# An antibody interface on a Bacteroidota carrier domain

A methionine, the very first residue of the target, offered a nonpolar foothold in a site otherwise rich in glutamate and glutamine. The target was a carrier domain-containing protein from Bacteroidota, and the binder an antibody Fv. Every structure and outcome described here was computed, and none rests on a binding measurement.

Target sequence: MKNQIIEQIRENLLEIIPELEGKIISNDEKLSDIGANSIDRAELIALTLEQLEKEIPRIELAGAQTINELAELIAEK

Starting antibody: VH: EVQLQQSGAELVRPGASVKLSCTASGFRFRFSVMHWVKQRPEQGLEWIGRINPNFDIKRYAPKFQDKATITADTSSNTAYLQLSSLTSEDTAVYYCTRQVYKRHSYLDYWGQGTTLTVSS VL: DIQMTQTTSSLSASLGDRVTISCRASQDISKGLNWYQQKPDGTVKLLIYYASNLASGVPSRFSGSGSGTDYSLTISNLEQEDIATYFCQQDYDYPWTFGGGTKLEIK

Co-folded model of the target and the binder:
């Protein structure tokens, strides 16, 4: 589950920020350092939750700063 | 170029089952949600359901829960719609379509449609 | 289920005209409203999403507006290629539902 969520988050990042195509992105790199502003991160969360059909209040995910942290929180809740 | 190629027209008898296919190209099928929509003559469009191939997560409209089965094969980039216990009410054109998730959800590419005729 | 109503099932207009097609939801759908064009050959294309955003490749003579329960599609400077049936669709809540369609003919 977490690994599939990671793969989906990475695909969603490419959809939201096309400039990331072809770049090496670590799952432990901060999303802000990858180039995701606050609007991009809100879109990423919304898109990923919709795809998983999960209803998690976004405030409960606000502490996740990396792909791994976001995937772990989504998988737990 | 995004393409959704649907299988050919079907003529089937009442009580039988049929499996319609929709083969995708030009996008990452595994990470996209696929939908099926029914259209009968003189009637509007009806949403049947959707599948997320990456997670194998399915959702159906209530009226189709006992009629339709949606599946996907990520190795062939193909979504399927199986319809069981066919009646004349199932005679329609069936569309597959892709959901775009960017900020808002909408169906941006549609297959050409498959005509199903259920005839006694 | 959210009911989507297009009260005009067909209309006829002349080339160059401006037409407006209405769509009403049975409840507030917060601009979760899309418009589709179905050509006579059955080809379906997205025109408008989130009530007012023009889809890629769609001519600027198409526009959408509305909020709450009331939405409309406007086509200005009608062209022969605009002969089609137009459907609204809400994506606010499952199941997704469509309006009954409005068939546009050019005299």
């Amino acid at each position: 589950m977490k690994n599939q969520i990671i793969e989906q988050i990475r695909e969603n990042l490419l959809e939201i920020i096309p400039e990331l195509e072809g770049k090496i992105i670590s799952n432990d790199e901060k999303l802000s350092d990858i180039g995701a502003n606050s609007i991009d991160r809100a879109e990423l969360i919304a898109l990923t939750l919709e795809q998983l059909e999960k209803e998690i209040p976004r405030i409960e995910l606000a502490g996740a700063q990396t792909i791994n942290e976001l995937a772990e929180l989504i998988a737990e809740k | 170029e995004v393409q959704l190629q649907q299988s050919g027209a079907e003529l089937v008898r009442p009580g039988a089952s049929v499996k319609l296919s929709c083969t995708a190209s030009g996008f990452r099928f595994r990470f996209s949600v696929m939908h099926w929509v029914k259209q009968r003559p003189e009637q509007g469009l009806e949403w049947i359901g959707r599948i997320n191939p990456n997670f194998d997560i399915k959702r159906y409209a209530p009226k189709f829960q006992d009629k339709a089965t949606i599946t996907a094969d990520t190795s062939s980039n193909t979504a399927y719609l199986q319809l069981s216990s066919l009646t004349s009410e199932d005679t329609a054109v069936y569309y597959c379509t892709r959901q775009v998730y960017k900020r808002h959800s909408y169906l941006d590419y549609w297959g050409q449609g498959t005509t199903l005729t259920v005839s006694s | 289920d959210i009911q989507m109503t297009q009260t005009t099932s067909s209309l006829s207009a002349s080339l160059g005209d401006r037409v407006t097609i209405s769509c009403r939801a049975s409840q507030d759908i917060s601009k979760g409203l899309n418009w589709y064009q179905q050509k006579p050959d059955g080809t379906v294309k997205l025109l408008i999403y989130y009530a007012s955003n023009l889809a890629s490749g769609v001519p600027s003579r198409f526009s959408g507006s509305g909020s709450g329960t009331d939405y409309s599609l406007t086509i200005s400077n009608l062209e022969q290629e605009d002969i089609a049936t137009y459907f609204c669709q809400q994506d606010y809540d499952y199941p997704w539902t469509f309006g009954g369609g409005t068939k546009l003919e050019i005299k």

Antibody residues carry the prefix H: or L: for the heavy or light chain and are numbered sequentially along each; target residues have no prefix. Each mutant was compared with its parent, the best design up to that point.

The starting model bound through the heavy chain. H:R28, H:R30 and H:F31 lay along the target helix bearing E7, Q8 and E11. In CDR-H2, H:F55 covered a patch around M1, I5 and L52, while H:R50 and H:R59 paired with E53. CDR-H3 reached the helical stretch from E43 to Q51.

## CDR-H1 and CDR-H2 at the N-terminal helix

The mutant combining H:R30->N and H:F55->L tied with the parent in the prediction and was set aside. The neutral asparagine gave up the salt bridge to E7. The leucine kept Q4, Q8 and L52 but exchanged M1 and I5 for Q51, and H:N52 lost its hydrogen bond to the Q51 backbone. The tie could have concealed opposing effects.

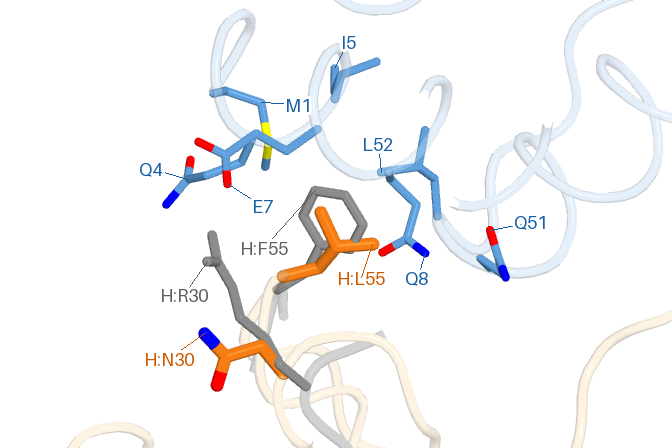
H:R30->N and H:F55->L near M1, Q4, E7 and L52, with old side chains in gray, new ones in orange and target residues in blue. The close-ups each come from a single predicted structure, whose polar contacts are dashed; a bond that most other predictions lack is treated as absent in the text.

H:R28->K outperformed the parent in silico and was carried forward. Lysine rested against E11 and formed a salt bridge with it, just as arginine had, while H:R50 lost its salt bridge to E50. Either cation complemented this glutamate, and the contacts did not explain the advantage.

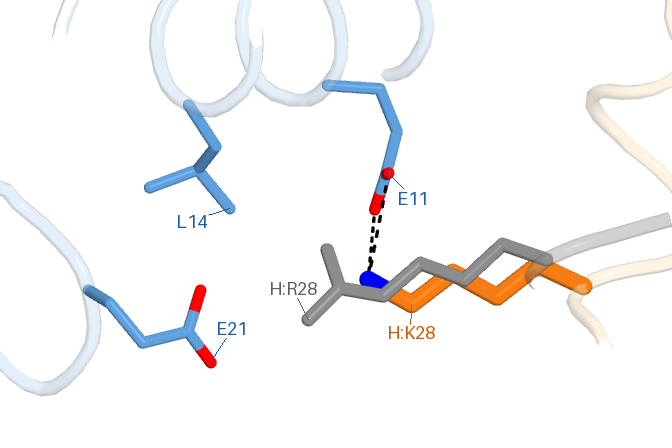
H:R28->K with target E11, L14 and E21.

Together, H:F55->H and H:S105->P came out far behind in the prediction and were dropped. No reliable placement of the antibody emerged, so the new contacts were unknown. The phenylalanine had lain against Q4, I5, Q8 and L52, whereas the serine had only grazed E50. A more polar ring may have suited that patch poorly, although the proline could also have contributed.

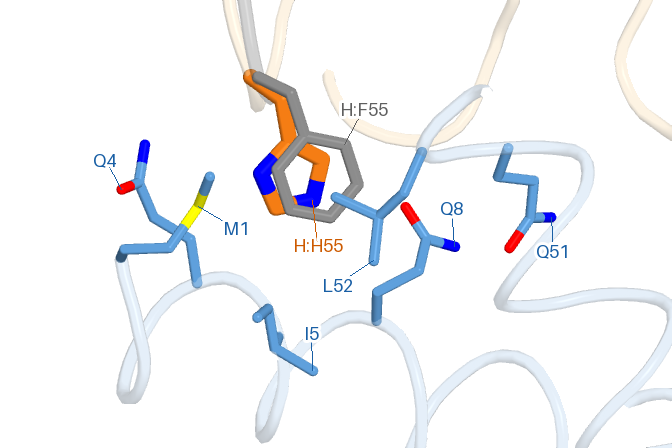
H:F55->H laid onto the parent's pose, near M1, I5, Q8 and L52.

H:N52->L was predicted to weaken binding and was not kept. The asparagine's hydrogen bond to the Q51 backbone gave way to leucine packing on Q8 and Q51. H:F31 gained a backbone hydrogen bond to Q8 and H:R59 settled against E53, without making up the difference. A bulky hydrocarbon was probably a poor fit between two polar glutamines.

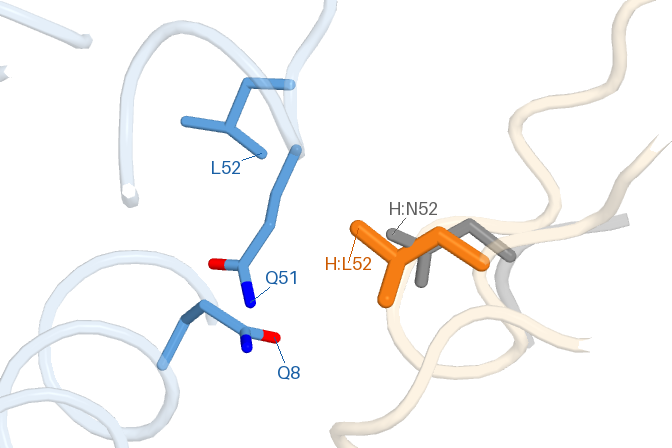
H:N52->L with target Q8, Q51 and L52.

## The CDR-H3 loop

With H:K102->R, predicted binding was essentially unchanged, and the parent stood. The lysine had rested against E15; arginine did the same and added a salt bridge. Exposed ion pairs compete with water, which may be why this one brought no evident benefit.

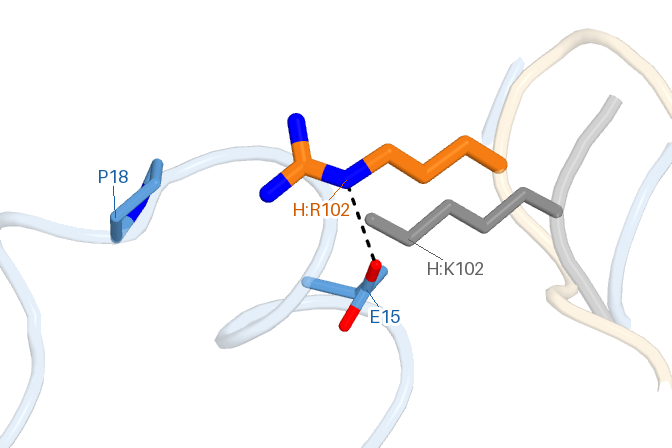
H:K102->R with target E15 and P18.

H:Y101->P also came out level in the prediction and was left behind. In this parent the tyrosine lay on Q51, whereas the proline touched E15. Elsewhere, H:F31 gained a backbone hydrogen bond to Q8, and H:R50 engaged E50 through both a salt bridge and a bond to its backbone. These gains may have compensated for the missing ring.

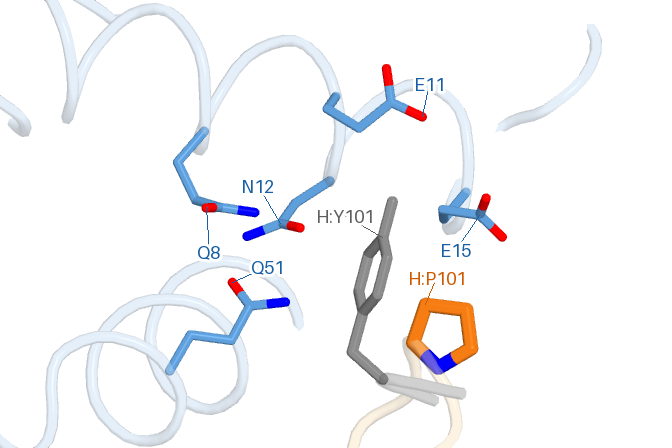
H:Y101->P near target E11, E15 and Q51.

Nor did H:Y101->K shift the prediction, so the tyrosine stayed. Lysine left Q51 to lie against E15 and form a salt bridge with E11, and H:R50 again bonded to the E50 backbone. With aromatic, cyclic and charged residues faring alike, this position appeared to demand no particular chemistry in that parent.

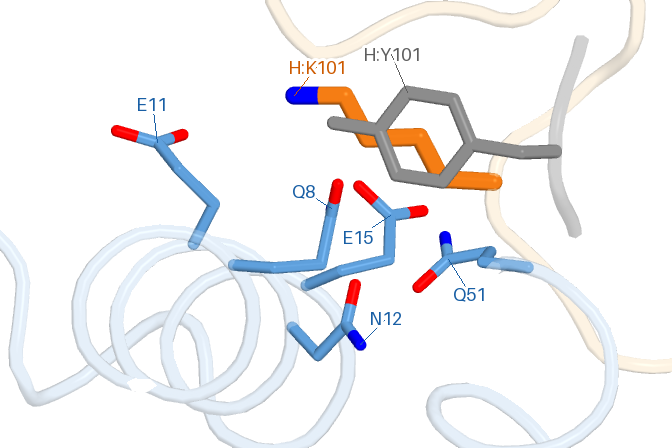
H:Y101->K near target E11, E15 and Q51.

## Around Q51, L52 and the adjoining helix

The pairing of H:F55->T with H:I57->K underperformed by a wide margin in silico and was discarded. The complex could not be modelled with confidence. Both original side chains had packed on L52, with the phenylalanine extending to Q4, I5 and Q8 and the isoleucine to E53. A short polar residue and a charged one plausibly stripped the patch of its nonpolar cover, but their shares of the loss could not be separated.

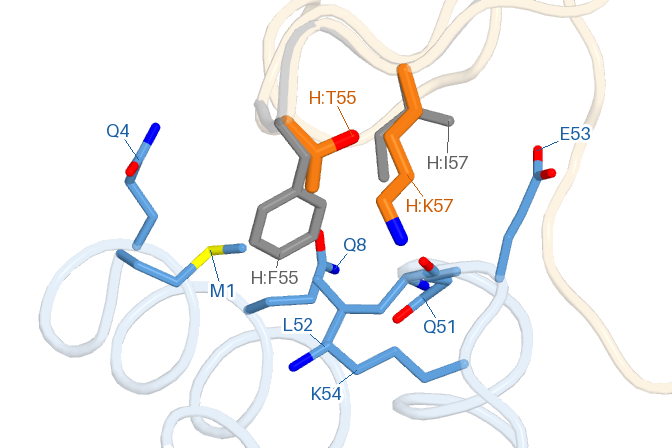
H:F55->T and H:I57->K laid onto the parent's pose, near M1, Q4, L52 and E53.

H:N52->G with H:S105->P came out ahead in the prediction and became the parent. Neither new residue held a steady contact, so the asparagine's bond to Q51 and the serine's faint touch on E50 were gone. However, H:F31 gained a backbone hydrogen bond to Q8, while H:R50 gained a salt bridge to E50 and a bond to its backbone.

Glycine may have made room for a closer fit, consistent with the poor showing of leucine there, or proline may have steadied CDR-H3. The proline's presence in this mutant also pointed toward the histidine as the likelier cause of the earlier loss with H:F55->H.

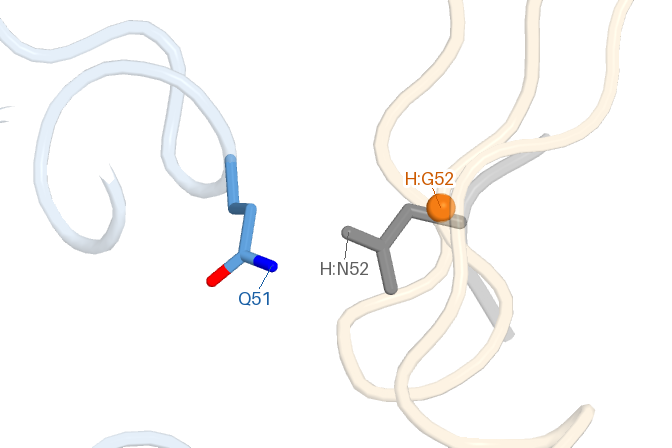
H:N52->G beside target Q51.

H:R30->A fell behind in the prediction, and the arginine was retained. Alanine could not replace the salt bridge to E7, and the nearby H:K28 stopped packing on E11. The long cation thus seemed to help hold CDR-H1 against the acidic helix. Its earlier replacement by asparagine had shown no net cost, but had been accompanied by a second substitution.

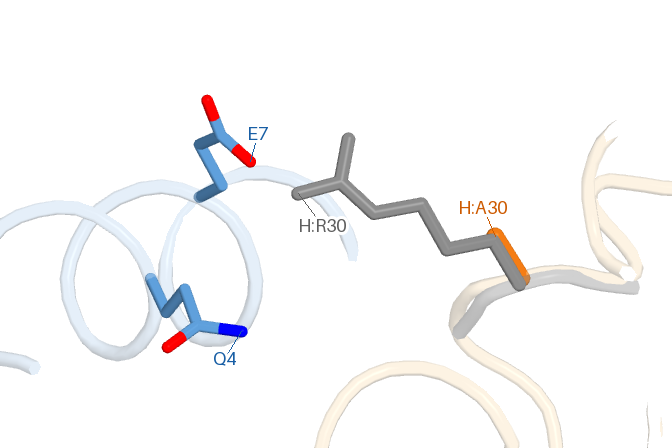
H:R30->A with target Q4 and E7.

Made alone, H:F55->L was predicted to strengthen binding and was adopted. Leucine kept the contacts with M1, Q4, I5 and L52 and released the polar Q8. H:V33 now packed on Q51 and H:R50 bonded to the Q51 backbone, although H:R103 lost a backbone hydrogen bond to E43. A smaller but still nonpolar side chain apparently covered the patch while letting its neighbours approach. In the first mutant, the loss of H:R30 may have masked this benefit, though that parent also differed.

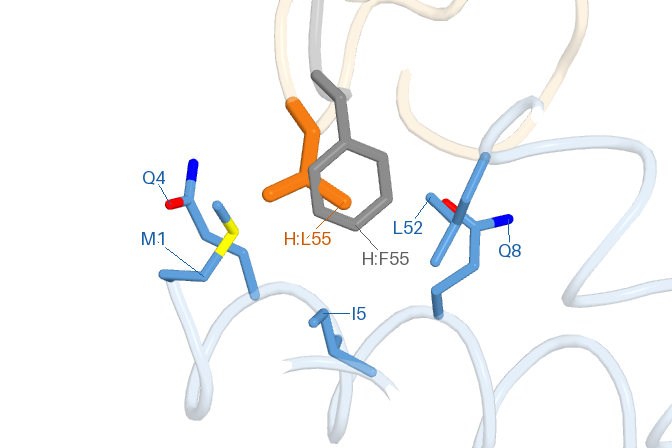
H:F55->L with target M1, Q4, I5, Q8 and L52.

Combining H:G52->N and L:D93->G was predicted to weaken binding sharply, and neither was kept. The restored asparagine only brushed Q8 and Q51, and L:93 had no steady contact in either form. H:L55 picked up Q8 and Q51, and H:Y101 reached Q51, but H:V33 came away from that residue. The hydrogen bonds from H:F31 to Q8 and from H:R50 to E50 also disappeared. This fitted crowding at H:52, without excluding an indirect light-chain effect.

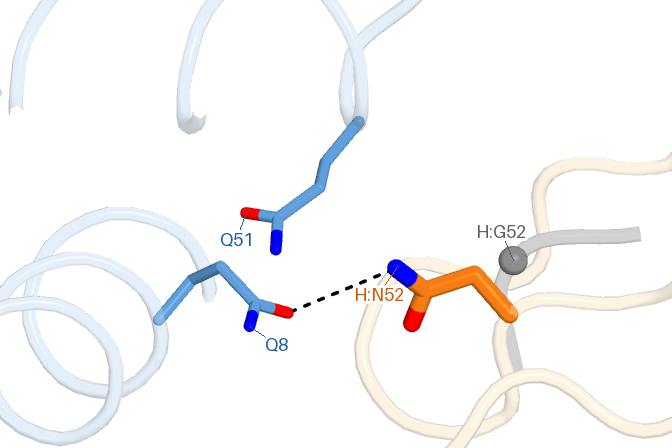
H:G52->N with target Q8 and Q51.

The mutant carrying H:K28->R and H:V33->T finished far behind in the prediction and was rejected. Arginine preserved the packing and salt bridge at E11, but threonine made only glancing contact with Q51, where valine had packed. H:R50 lost its bond to the Q51 backbone, and H:L55 left M1. Trading a methyl for a hydroxyl may have loosened this region, though arginine had already proved the less favored residue at H:28 and could have shared responsibility.

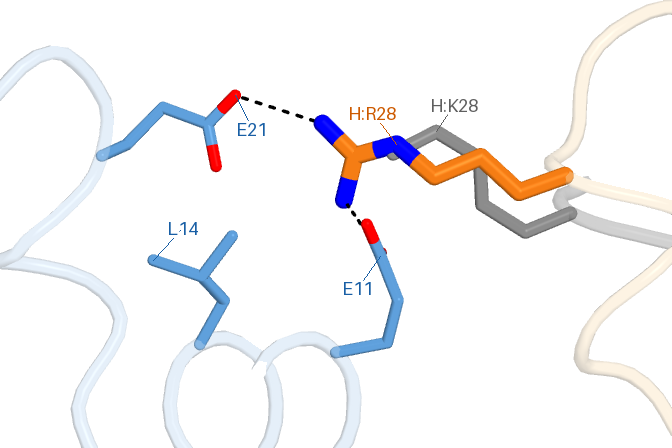
H:K28->R with target E11, L14 and E21.

## The rim and the polar contacts of CDR-H2

L:K31->N made no appreciable difference in silico and was not taken up. Neither residue made a lasting contact with the target. Even against so acidic a surface, a positive charge outside the interface appeared dispensable.

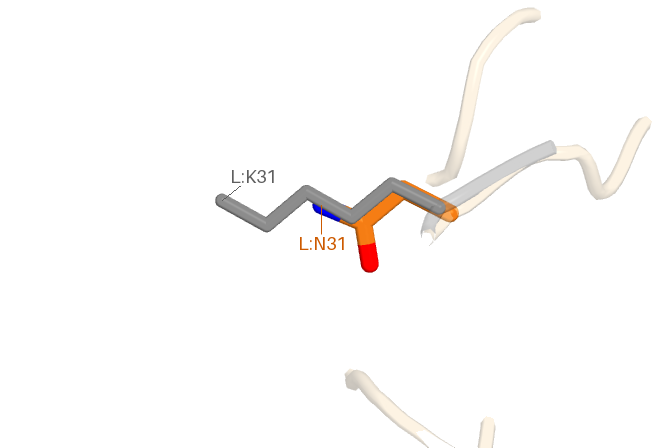
L:K31->N, with no target residue close enough to be drawn.

H:K102->H together with H:D108->Y outperformed the parent in silico, and both were carried forward. The lysine had no steady contact in this parent, and histidine only skimmed E43; neither residue at H:108 engaged the target. The gains lay nearby, where H:Y101 packed on E43, H:R103 recovered its backbone hydrogen bond to E43, and H:P105 met E50. The pair may have reseated CDR-H3, and removing an aspartate may have eased repulsion from the target, but neither substitution was tested alone.

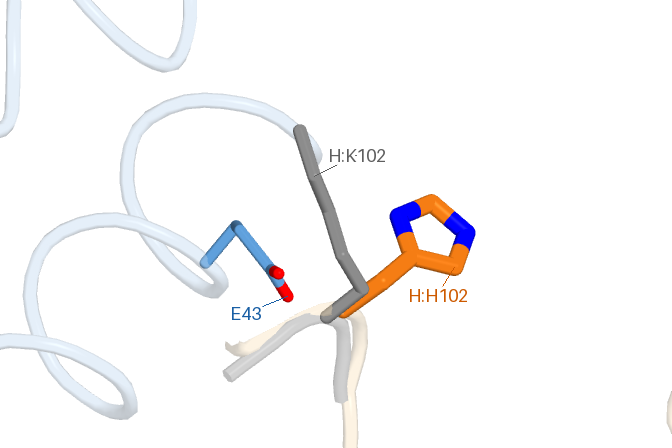
H:K102->H beside target E43.

H:N54->K underperformed severely in silico and was dropped, with no dependable bound structure to inspect. The asparagine had hydrogen-bonded to Q4 and Q8, using both its backbone and its side chain. Lysine is longer and its side chain cannot accept a hydrogen bond, so it probably could not reproduce this compact network, whatever the appeal of its charge.

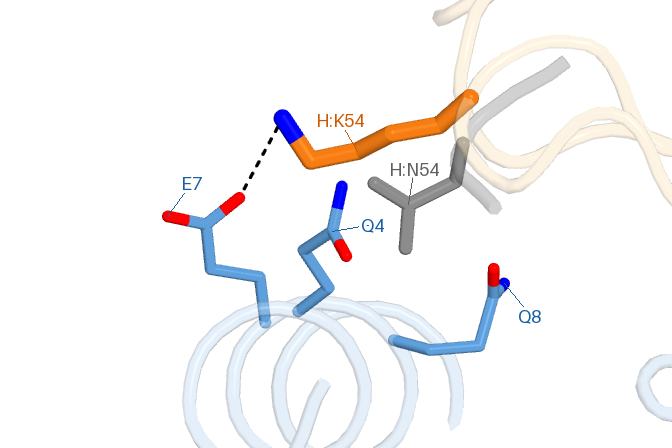
H:N54->K near target Q4, E7 and Q8.

H:R59->N was predicted to weaken binding greatly, and the parent was kept. Asparagine still lay against E53 and formed a hydrogen bond with it, but the salt bridge was lost. Contact alone therefore seemed insufficient at E53, which appeared to need a positively charged partner here.

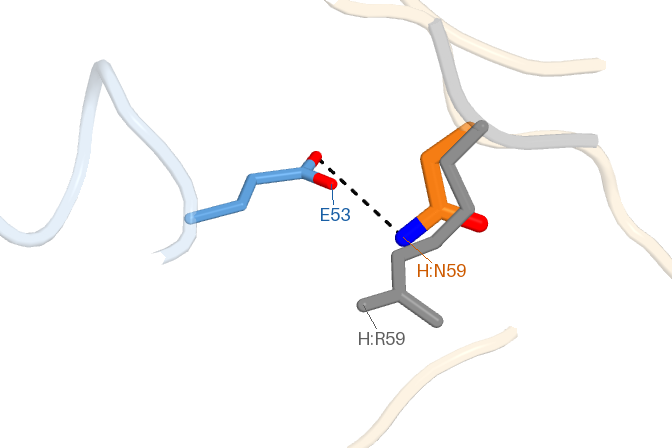
H:R59->N with target E53.

## What the target favored

The best design overall was the mutant that introduced H:K102->H and H:D108->Y, having inherited H:R28->K, H:N52->G, H:F55->L and H:S105->P. It came out far ahead of the starting antibody in the prediction, with a confidently modelled interface and an unchanged light chain.

Best design: VH: EVQLQQSGAELVRPGASVKLSCTASGFKFRFSVMHWVKQRPEQGLEWIGRIGPNLDIKRYAPKFQDKATITADTSSNTAYLQLSSLTSEDTAVYYCTRQVYHRHPYLYYWGQGTTLTVSS VL: DIQMTQTTSSLSASLGDRVTISCRASQDISKGLNWYQQKPDGTVKLLIYYASNLASGVPSRFSGSGSGTDYSLTISNLEQEDIATYFCQQDYDYPWTFGGGTKLEIK

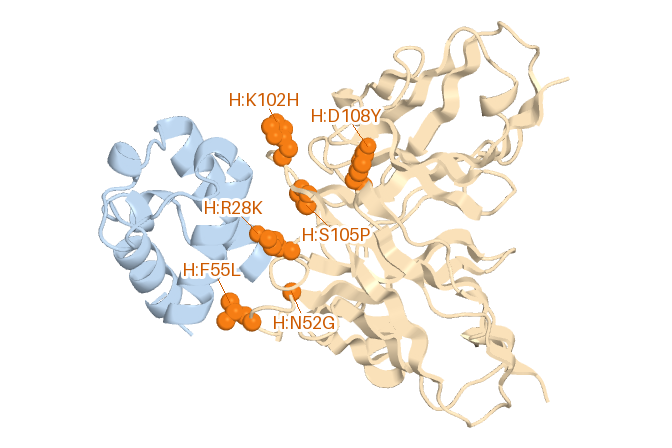
The whole final complex, with the target in pale blue, the antibody in pale orange and side chains that differ from the start as orange spheres.

The predictions favored cations placed against particular glutamates: lysine at H:28 for E11, and arginine at H:30 for E7 and at H:59 for E53. H:R50, never varied, bridged E50 and E53. Between these acidic flanks, they favored nonpolar cover of M1 and L52, with leucine preferred to phenylalanine at H:55, and a compact asparagine at H:54 for Q4 and Q8. The unvaried H:F31 lay along E7, Q8 and E11.

Less certainly, because the substitutions came in pairs, they favored glycine at H:52, valine at H:33 against Q51 and isoleucine at H:57 against L52. CDR-H3 fared best lying along E43 to E50, with H:H102, H:P105 and H:Y108, although H:101 had earlier tolerated very different side chains.

The changes to avoid, on these predictions, were bulk at H:52, polar residues over the L52 patch, lysine at H:54 and loss of the arginines facing E7 and E53. New salt bridges from CDR-H3 to E11 or E15 brought no predicted gain, so positive charge appeared useful only where the surrounding fit supported it.